Q: The target is a histidine kinase from Thermoproteaceae, possibly a single domain: MKAEILARKPPITATPDMRIKDVAKIMAERKIGLVVIVEKNQPDVAIGVVSERDVVRAVANNVDLNLPVKEIMSSPVITVEGEEPIWNVAKIMREHNIRHVVVTNKGKLYGVISIRDLVAEESVLKSLIEYGIPEEHRPSAD

The starting antibody Fv, numbered sequentially along each chain, is: VH: EVTLKESGPALVKPTQTLTLTCTFSGFSSSFSDISAGWIRQPPGKALEWLANILGSDRKFYNPSLKNRLTISKDTSKNQVVLTMTNMDPVDTATYYCARSENMIFNVWGQGTMVTVSS VL: DIQMTQSPSSLSASVGDRVTITCLASEDIYNDLAWYQQKPGKAPKLLIYAAKILQSGVPSRFSGSGSGTDYTLTISSLQPEDFATYYCQQTYYDPPTFGGGTKVEIK

In silico complex, binder last:
């Protein structure tokens, strides 16, 4: 299966100057684990990502949630082209210990694949790439 | 140990809507994480893929069937449901449900024969 | 849609023969290919996935090979229980597509 087939689109985005608490509100209302950060004038270019774990870490470290989300985003963005087989997506998640991968088409932001999208496919993908799913306790852009 | 069983009408009239139910049993993990699909086979003919639903609730449909298909999960009943609208005599086939991984069908139900006739 | 062309459409062979079934994809499918066995009146059974990986419980006389567009199912020593129709399936492109089938008859 090609990565573009599995990707959820459109990706949910925010700008780097949005408040951390407003991005967290988007995650809660949309029931999503990742928001892609884009410049307002370049919506096809992912400059960062923010996960639920990034928000939790910010709270744990007493970060002021009125600060811009760029203060906690992960950069550079780990991406995969839409033409890549999904076993390469699983490999990338393992190698970087992340639960989400941003999908691009010809370098432009296309969508997101979560580890949840791969859970039911694990036994097949594991046979293709000798895979392990990243441990759930790891922080970062997952 | 996972078993699947299709249920639904054996006979439908042209233009009617077909609803097929696939009931899962014998699984040890959460049903919500199961991916499944539907495949049909007209008498004496090849297999044709219809639809898939992933553990993530992502849905995929055969584009040649022009939005006639809807697939869903009923987690309270451990069921995957296929609805196919505007049935025609050419849709006469055995309908299979199957558990899937990467669109590969590793456990199949026994199939149910559906005849579309006036 | 990706066309999967199986050949032959049917064959007859004796017990103990080596049987080879081919599947040709209209485009590269990057080893995302499965093989199924279907006996008359029964549901299909998965034999091989990822072009060459044997499904659990499948006898070692079955093997898969190939790459790119050309794939092969081999039965090294045909047994009476191997009388069936065999289907390939590509799973790289949406929609996933099946071959037309190969009927294997035992002499």
């Amino acid at each position: 299966m090609k990565a573009e087939i599995l990707a959820r689109k459109p990706p949910i985005t925010a700008t780097p100057d949005m408040r951390i608490k407003d991005v967290a509100k988007i995650m809660a209302e949309r029931k999503i684990g990742l928001v892609v950060i884009v410049e307002k004038n370049q919506p096809d270019v992912a400059i960062g990502v923010v996960s639920e774990r990034d928000v939790v870490r910010a709270v744990a470290n007493n970060v002021d949630l009125n600060l811009p989300v760029k203060e906690i985003m992960s950069s550079p963005v780990i991406t995969v082209e839409g033409e890549e087989p999904i076993w390469n997506v699983a490999k990338i998640m393992r190698e970087h210990n992340i639960r989400h991968v941003v999908v691009t088409n010809k370098g432009k932001l296309y969508g997101v694949i979560s580890i949840r999208d791969l859970v039911a496919e694990e036994s097949v993908l594991k046979s293709l790439i000798e895979y392990g799913i990243p441990e759930e306790h790891r922080p970062s852009a997952d | 140990e996972v078993t699947l069983k299709e249920s639904g009408p054996a006979l439908v009239k042209p233009t009617q809507t077909l609803t097929l139910t696939c009931t899962f049993s014998g699984f040890s993990s959460s049903f919500s994480d199961i991916s499944a699909g539907w495949i049909r086979q007209p008498p004496g003919k090849a297999l044709e893929w219809l639809a898939n639903i992933l553990g993530s609730d992502r849905k995929f449909y055969n584009p040649s069937l022009k939005n006639r298909l809807t697939i869903s999960k009923d987690t309270s009943k451990n069921q995957v449901v296929l609805t196919m609208t505007n049935m025609d005599p050419v849709d006469t086939a055995t309908y299979y449900c199957a558990r899937s991984e990467n669109m590969i069908f590793n456990v199949w139900g026994q199939g149910t024969m559906v005849t579309v006739s006036s | 849609d990706i066309q999967m062309t199986q050949s032959p459409s049917s064959l007859s062979a004796s017990v103990g023969d080596r049987v080879t079934i081919t599947c040709l994809a209209s485009e590269d499918i990057y080893n995302d290919l499965a093989w199924y066995q279907q006996k008359p009146g029964k549901a299909p059974k998965l034999l091989i996935y990822a072009a060459k990986i044997l499904q659990s419980g499948v006898p070692s006389r079955f093997s898969g090979s190939g790459s790119g567009t050309d794939y092969t199912l081999t039965i090294s020593s045909l047994q009476p229980e191997d009388f069936a129709t065999y289907y390939c399936q590509q799973t790289y492109y949406d929609p996933p597509t099946f071959g037309g089938g190969t009927k294997v008859e035992i002499k």

Where do they meet?

A: The site includes the target's N-terminal stretch, Met1 to Arg8, a patch around Pro85, and a helical surface from Asp117 to Ser127. The light chain mainly meets target Met1, Lys2 and that patch, while the heavy chain reaches target Ile5 to Arg8 and the helical surface. All structures and binding changes here are computed, not measured.

Q: With the start as the reference, does serine in place of both light-chain Asp32 and Asp94 raise, lower or preserve binding?

A: It lowers predicted binding. Light-chain Asp32 hydrogen-bonds to the backbone of target Met1, and light-chain Asp94 rests against target Ile5. Serine may be too short for either role, but the candidate has no reliable pose to show it.

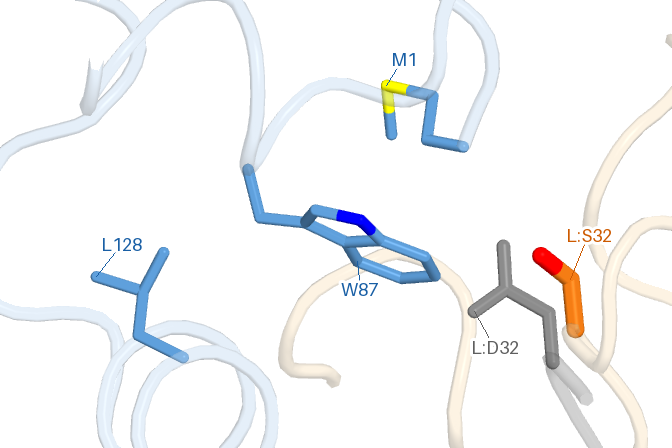
Serine in place of light-chain Asp32, with the old side chain gray, the new one orange, and target Met1, Trp87 and Leu128 blue. Only one of the repeated predictions is pictured each time, with dashes for its possible hydrogen bonds; the text counts only contacts that most of the models share.

Q: Do tryptophan in place of heavy-chain Arg58 and tyrosine in place of heavy-chain Glu101 sacrifice binding strength?

A: Yes, predicted strength falls. The arginine hydrogen-bonds to the backbone of target Ile5, Leu6 and Ala7, and the glutamate to target Ser123. Bulky rings may not reproduce those bonds, though their placement is uncertain.

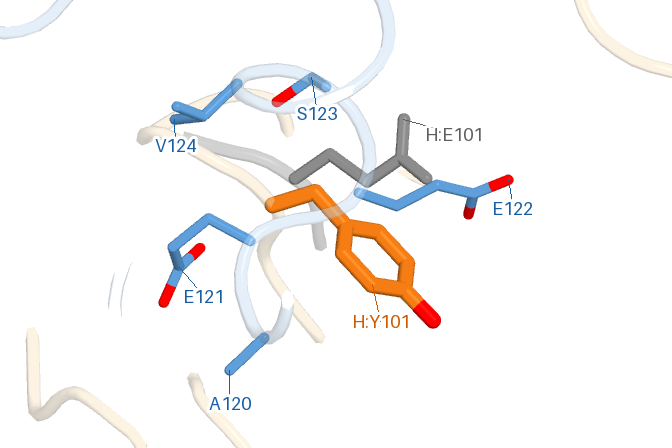
Tyrosine in place of heavy-chain Glu101, beside target Ala120 to Val124.

Q: Does tyrosine in place of light-chain Thr91 leave affinity intact?

A: Predicted affinity actually increases, and this candidate becomes the reference. Both residues make the same backbone-to-backbone hydrogen bond with target Met1, so the benefit may be indirect. Heavy-chain Asn102 gains a bond to that methionine's backbone and light-chain Ile53 meets target Tyr131, although heavy-chain Ser56 loses its bonds to target Arg8 and Asp117.

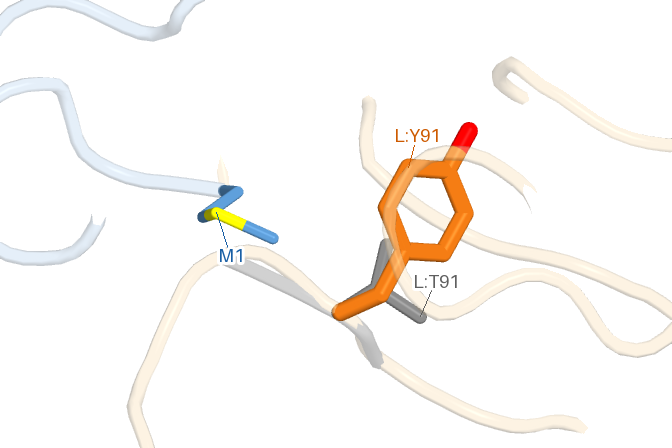
Tyrosine in place of light-chain Thr91 near target Met1, with the old binder laid onto the new pose.

Q: Do glycine in place of light-chain Asn31 and serine in place of light-chain Asp32 reduce the hold on the target?

A: Yes, the modelled hold is greatly reduced. In the reference, the asparagine touches target His137 and the aspartate bonds to target Met1. No dependable pose emerges. Both candidates with light-chain Ser32 fare poorly, but neither isolates it.

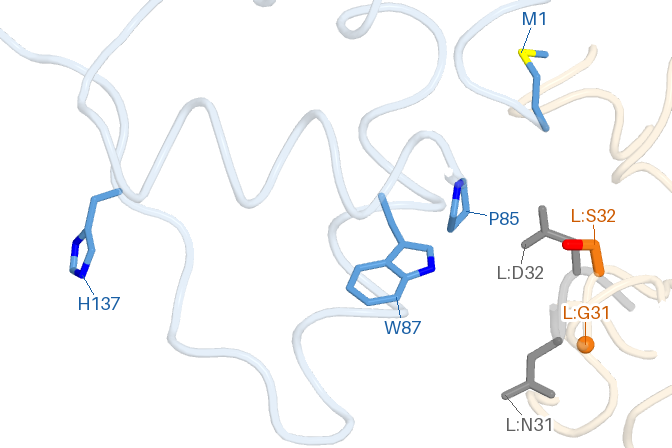
Glycine and serine in place of light-chain Asn31 and Asp32, with target Met1, Pro85, Trp87 and His137.

Q: Do isoleucine in place of heavy-chain Ser100 and phenylalanine in place of light-chain Ile53 raise, lower or preserve binding?

A: They lower predicted binding sharply. Heavy-chain Ser100 has no stable target contact, while light-chain Ile53 lies against target Ser127 and Tyr131. Larger side chains might crowd the loops, but the complex is too uncertain to reveal a cause.

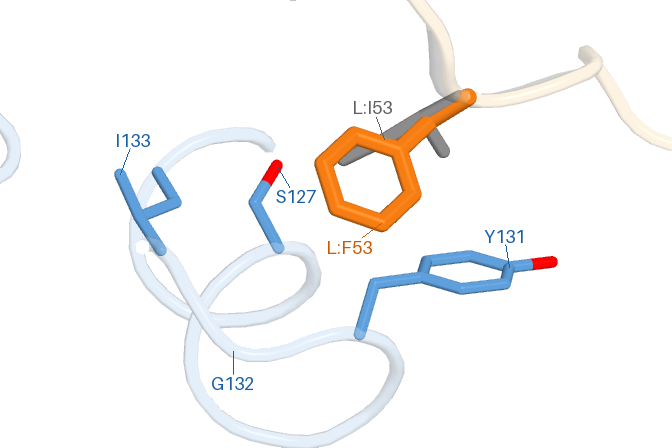
Phenylalanine in place of light-chain Ile53, laid onto the reference pose beside target Ser127, Tyr131, Gly132 and Ile133.

Q: Do asparagine in place of heavy-chain Ser56 and aspartate in place of light-chain Tyr93 sacrifice strength?

A: No, predicted strength improves, and both mutations enter the reference. The aspartate keeps the tyrosine's packing against target Lys2 and adds a salt bridge to it, despite the like charge of target Glu4 nearby. Where the serine only grazes target Arg8, the asparagine hydrogen-bonds to target Asp117 and the backbone of target Leu6. The pose also shifts, and neither mutation can take sole credit.

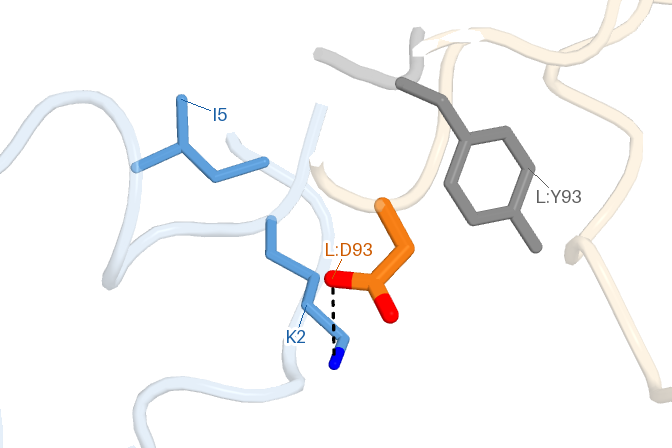
Aspartate in place of light-chain Tyr93, beside target Lys2 and Ile5.

Q: Do lysine in place of heavy-chain Glu101 and tryptophan in place of light-chain Asp93 leave affinity intact?

A: No, expected affinity drops steeply, with no trustworthy pose. The glutamate only skims target Glu121 to Ser123 in this reference. Tryptophan cannot keep the salt bridge to target Lys2, a plausible cost, though the heavy-chain charge reversal may also matter.

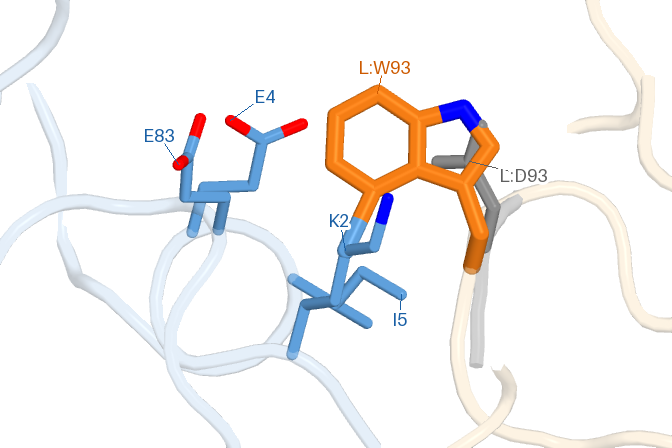
Tryptophan in place of light-chain Asp93, with target Lys2, Glu4, Ile5 and Glu83.

Q: Do proline in place of heavy-chain Ser100 and valine in place of light-chain Tyr91 loosen the hold?

A: Yes, the predicted hold is far weaker. Valine keeps the backbone bond to target Met1, and proline makes no lasting contact where serine brushes target Glu121. The pose shifts, costing heavy-chain Ser35 its bond to target Glu121 and heavy-chain Leu54 its contacts with target Met1 and Leu6. Proline's rigidity or the missing ring may reshape the loops.

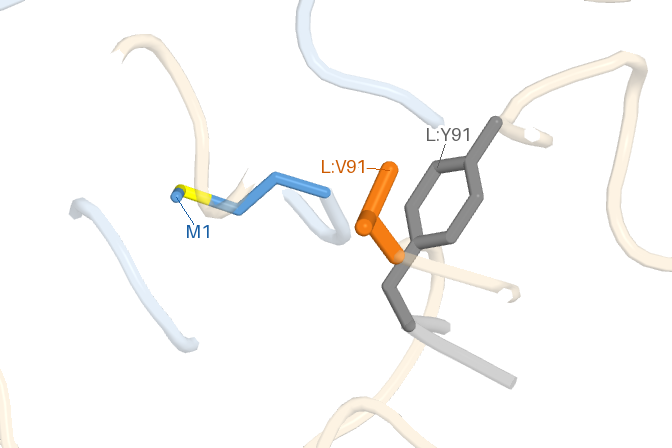
Valine in place of light-chain Tyr91, beside target Met1.

Q: Do serine in place of heavy-chain Gly55 and leucine in place of light-chain Asp94 raise, lower or preserve binding?

A: They raise predicted binding, making this the reference. Serine settles against target Ala120, which glycine hardly reaches. Leucine meets target Ile5 as aspartate does, and probably suits that hydrocarbon better. In the shifted pose, heavy-chain Arg58 gains a bond to the backbone of target Leu6. Those same heavy-chain Ser35 and Leu54 contacts disappear here too, so they seem dispensable.

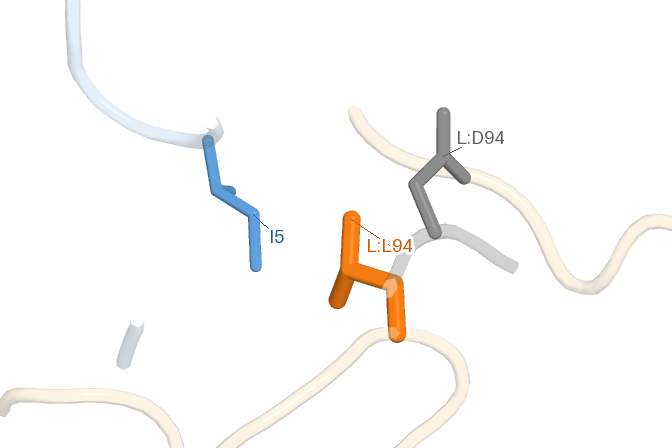
Leucine in place of light-chain Asp94, beside target Ile5.

Q: Do isoleucine in place of heavy-chain Asp33 and methionine in place of heavy-chain Asn102 sacrifice strength?

A: No, computed strength is about the same, and the reference stays. Isoleucine, like aspartate, only brushes target Ala120. Methionine gives up the bond to target Met1 but adds packing against target Glu121 and Val124, perhaps an even trade.

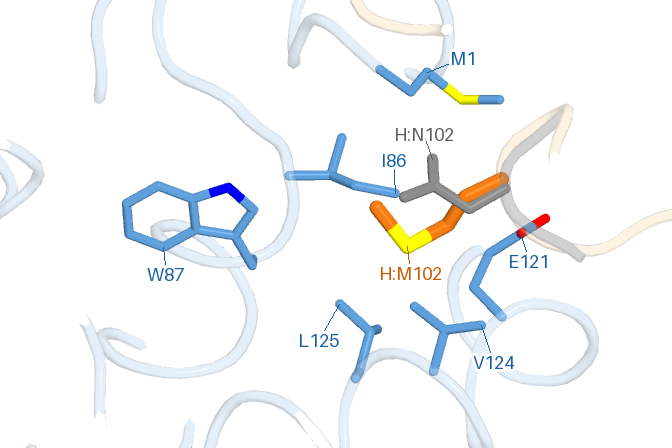
Methionine in place of heavy-chain Asn102, with target Met1, Ile86, Glu121 and Val124.

Q: Does asparagine in place of heavy-chain Asp33 leave affinity intact?

A: Yes, predicted affinity is essentially intact, and the reference is unchanged. Only a glancing contact with target Ala120 disappears, suggesting this charge contributes little.

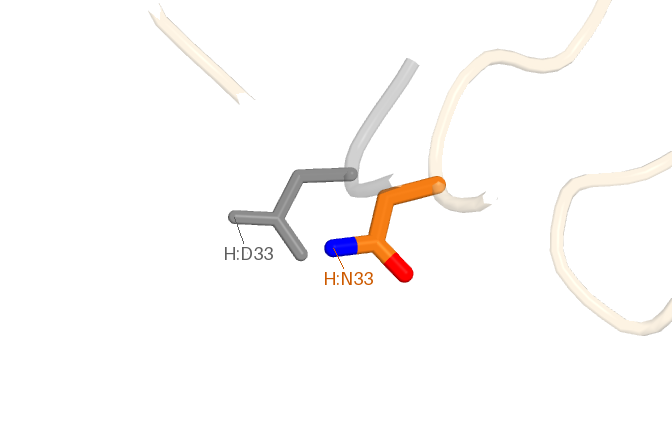
Asparagine in place of heavy-chain Asp33, with no target residue close enough to draw.

Q: Does tryptophan in place of light-chain Asp32 reduce the hold?

A: Yes, the modelled hold weakens greatly. The ring lies against target Met1, Ile86, Trp87 and Ser127, but the hydrogen bond to the Met1 backbone is gone, and heavy-chain Asn102 loses touch with target Ile86. Added packing apparently cannot replace that polar contact, and the bulk itself may be disruptive.

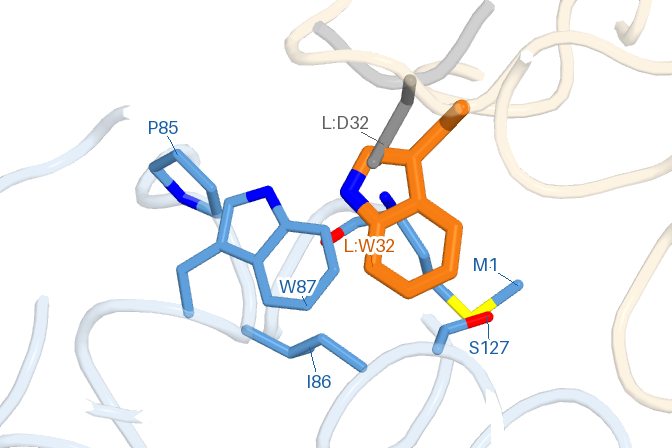
Tryptophan in place of light-chain Asp32, among target Met1, Pro85, Ile86, Trp87 and Ser127.

Q: Does arginine in place of heavy-chain Leu54 raise, lower or preserve binding?

A: It lowers predicted binding. Leucine scarcely reaches target Leu6 and Glu121, whereas arginine bonds to the backbone of target Ile5 and Leu6. However, heavy-chain Arg58 loses its grip on target Leu6 and sits near the positive target Lys9. The two arginines may compete for one stretch of backbone.

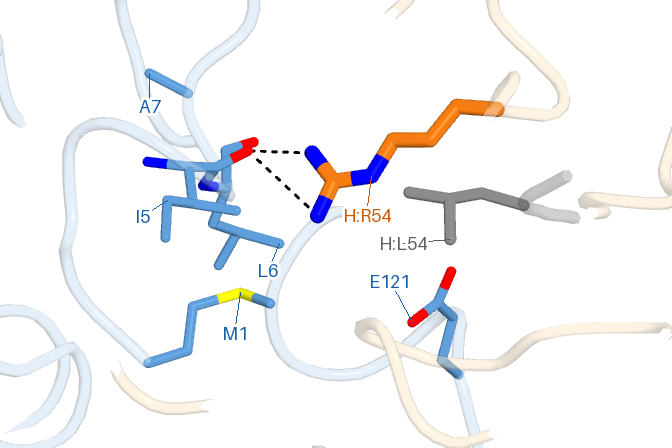
Arginine in place of heavy-chain Leu54, with target Met1, Ile5, Leu6, Ala7 and Glu121.

Q: Do lysine in place of heavy-chain Arg58 and alanine in place of light-chain Asp32 sacrifice strength?

A: Yes, predicted strength declines. Lysine bonds to the backbone of target Ile5 and Ala7 but misses Leu6, and alanine loses the bond to target Met1. Either loss may outweigh gains elsewhere, including a salt bridge between light-chain Lys52 and target Glu130.

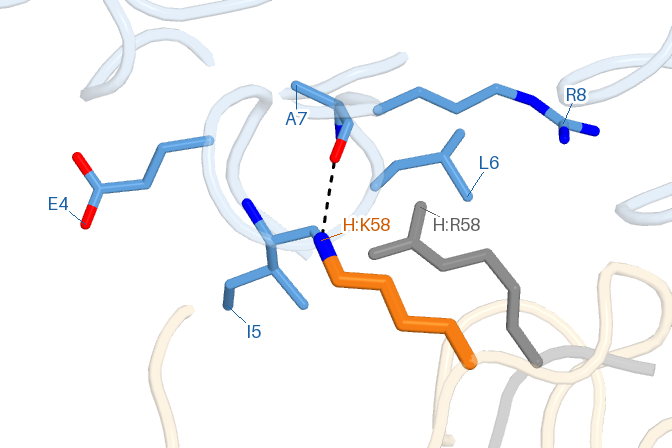
Lysine in place of heavy-chain Arg58, beside target Glu4 to Arg8.

Q: Which candidate is best overall?

A: The one carrying heavy-chain Ser55 and Asn56 with light-chain Tyr91, Asp93 and Leu94. It is predicted to bind far better than the start, with moderate confidence in its interface. Its sequence is: VH: EVTLKESGPALVKPTQTLTLTCTFSGFSSSFSDISAGWIRQPPGKALEWLANILSNDRKFYNPSLKNRLTISKDTSKNQVVLTMTNMDPVDTATYYCARSENMIFNVWGQGTMVTVSS VL: DIQMTQSPSSLSASVGDRVTITCLASEDIYNDLAWYQQKPGKAPKLLIYAAKILQSGVPSRFSGSGSGTDYTLTISSLQPEDFATYYCQQYYDLPPTFGGGTKVEIK

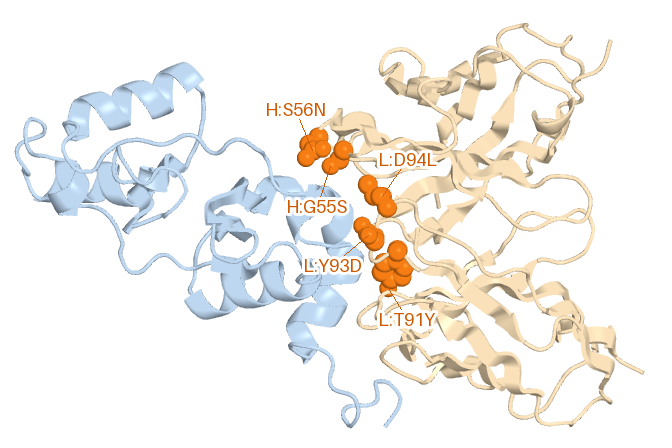
The whole complex, with the target pale blue, the binder pale orange, and side chains that differ from the start as orange spheres.

Q: What does this target want from a binder?

A: The predictions favor hydrogen bonds to its N-terminal backbone. Light-chain Asp32 and the backbones of light-chain Tyr91 and Tyr92 hold target Met1 and Lys2, while heavy-chain Arg58, with its several donors, spans target Ile5 to Ala7. Around these, heavy-chain Phe60 covers target Ile5, heavy-chain Met103 meets target Met1, and heavy-chain Glu101 bonds to target Ser123.

They also favor tyrosine at light-chain 91, the only gain traced to a single mutation. Paired mutations support an acid at light-chain 93 facing target Lys2, a hydrophobic side chain at light-chain 94, and small polar residues at heavy-chain 55 and 56. Heavy-chain 33 and 102 appear tolerant.

The predictions argue against tryptophan at light-chain 32 and a second arginine at heavy-chain 54, even though both add contacts. Every candidate that replaces light-chain Asp32 or heavy-chain Arg58, Ser100 or Glu101 fares worse, mostly in paired mutations, so they favor leaving those residues alone.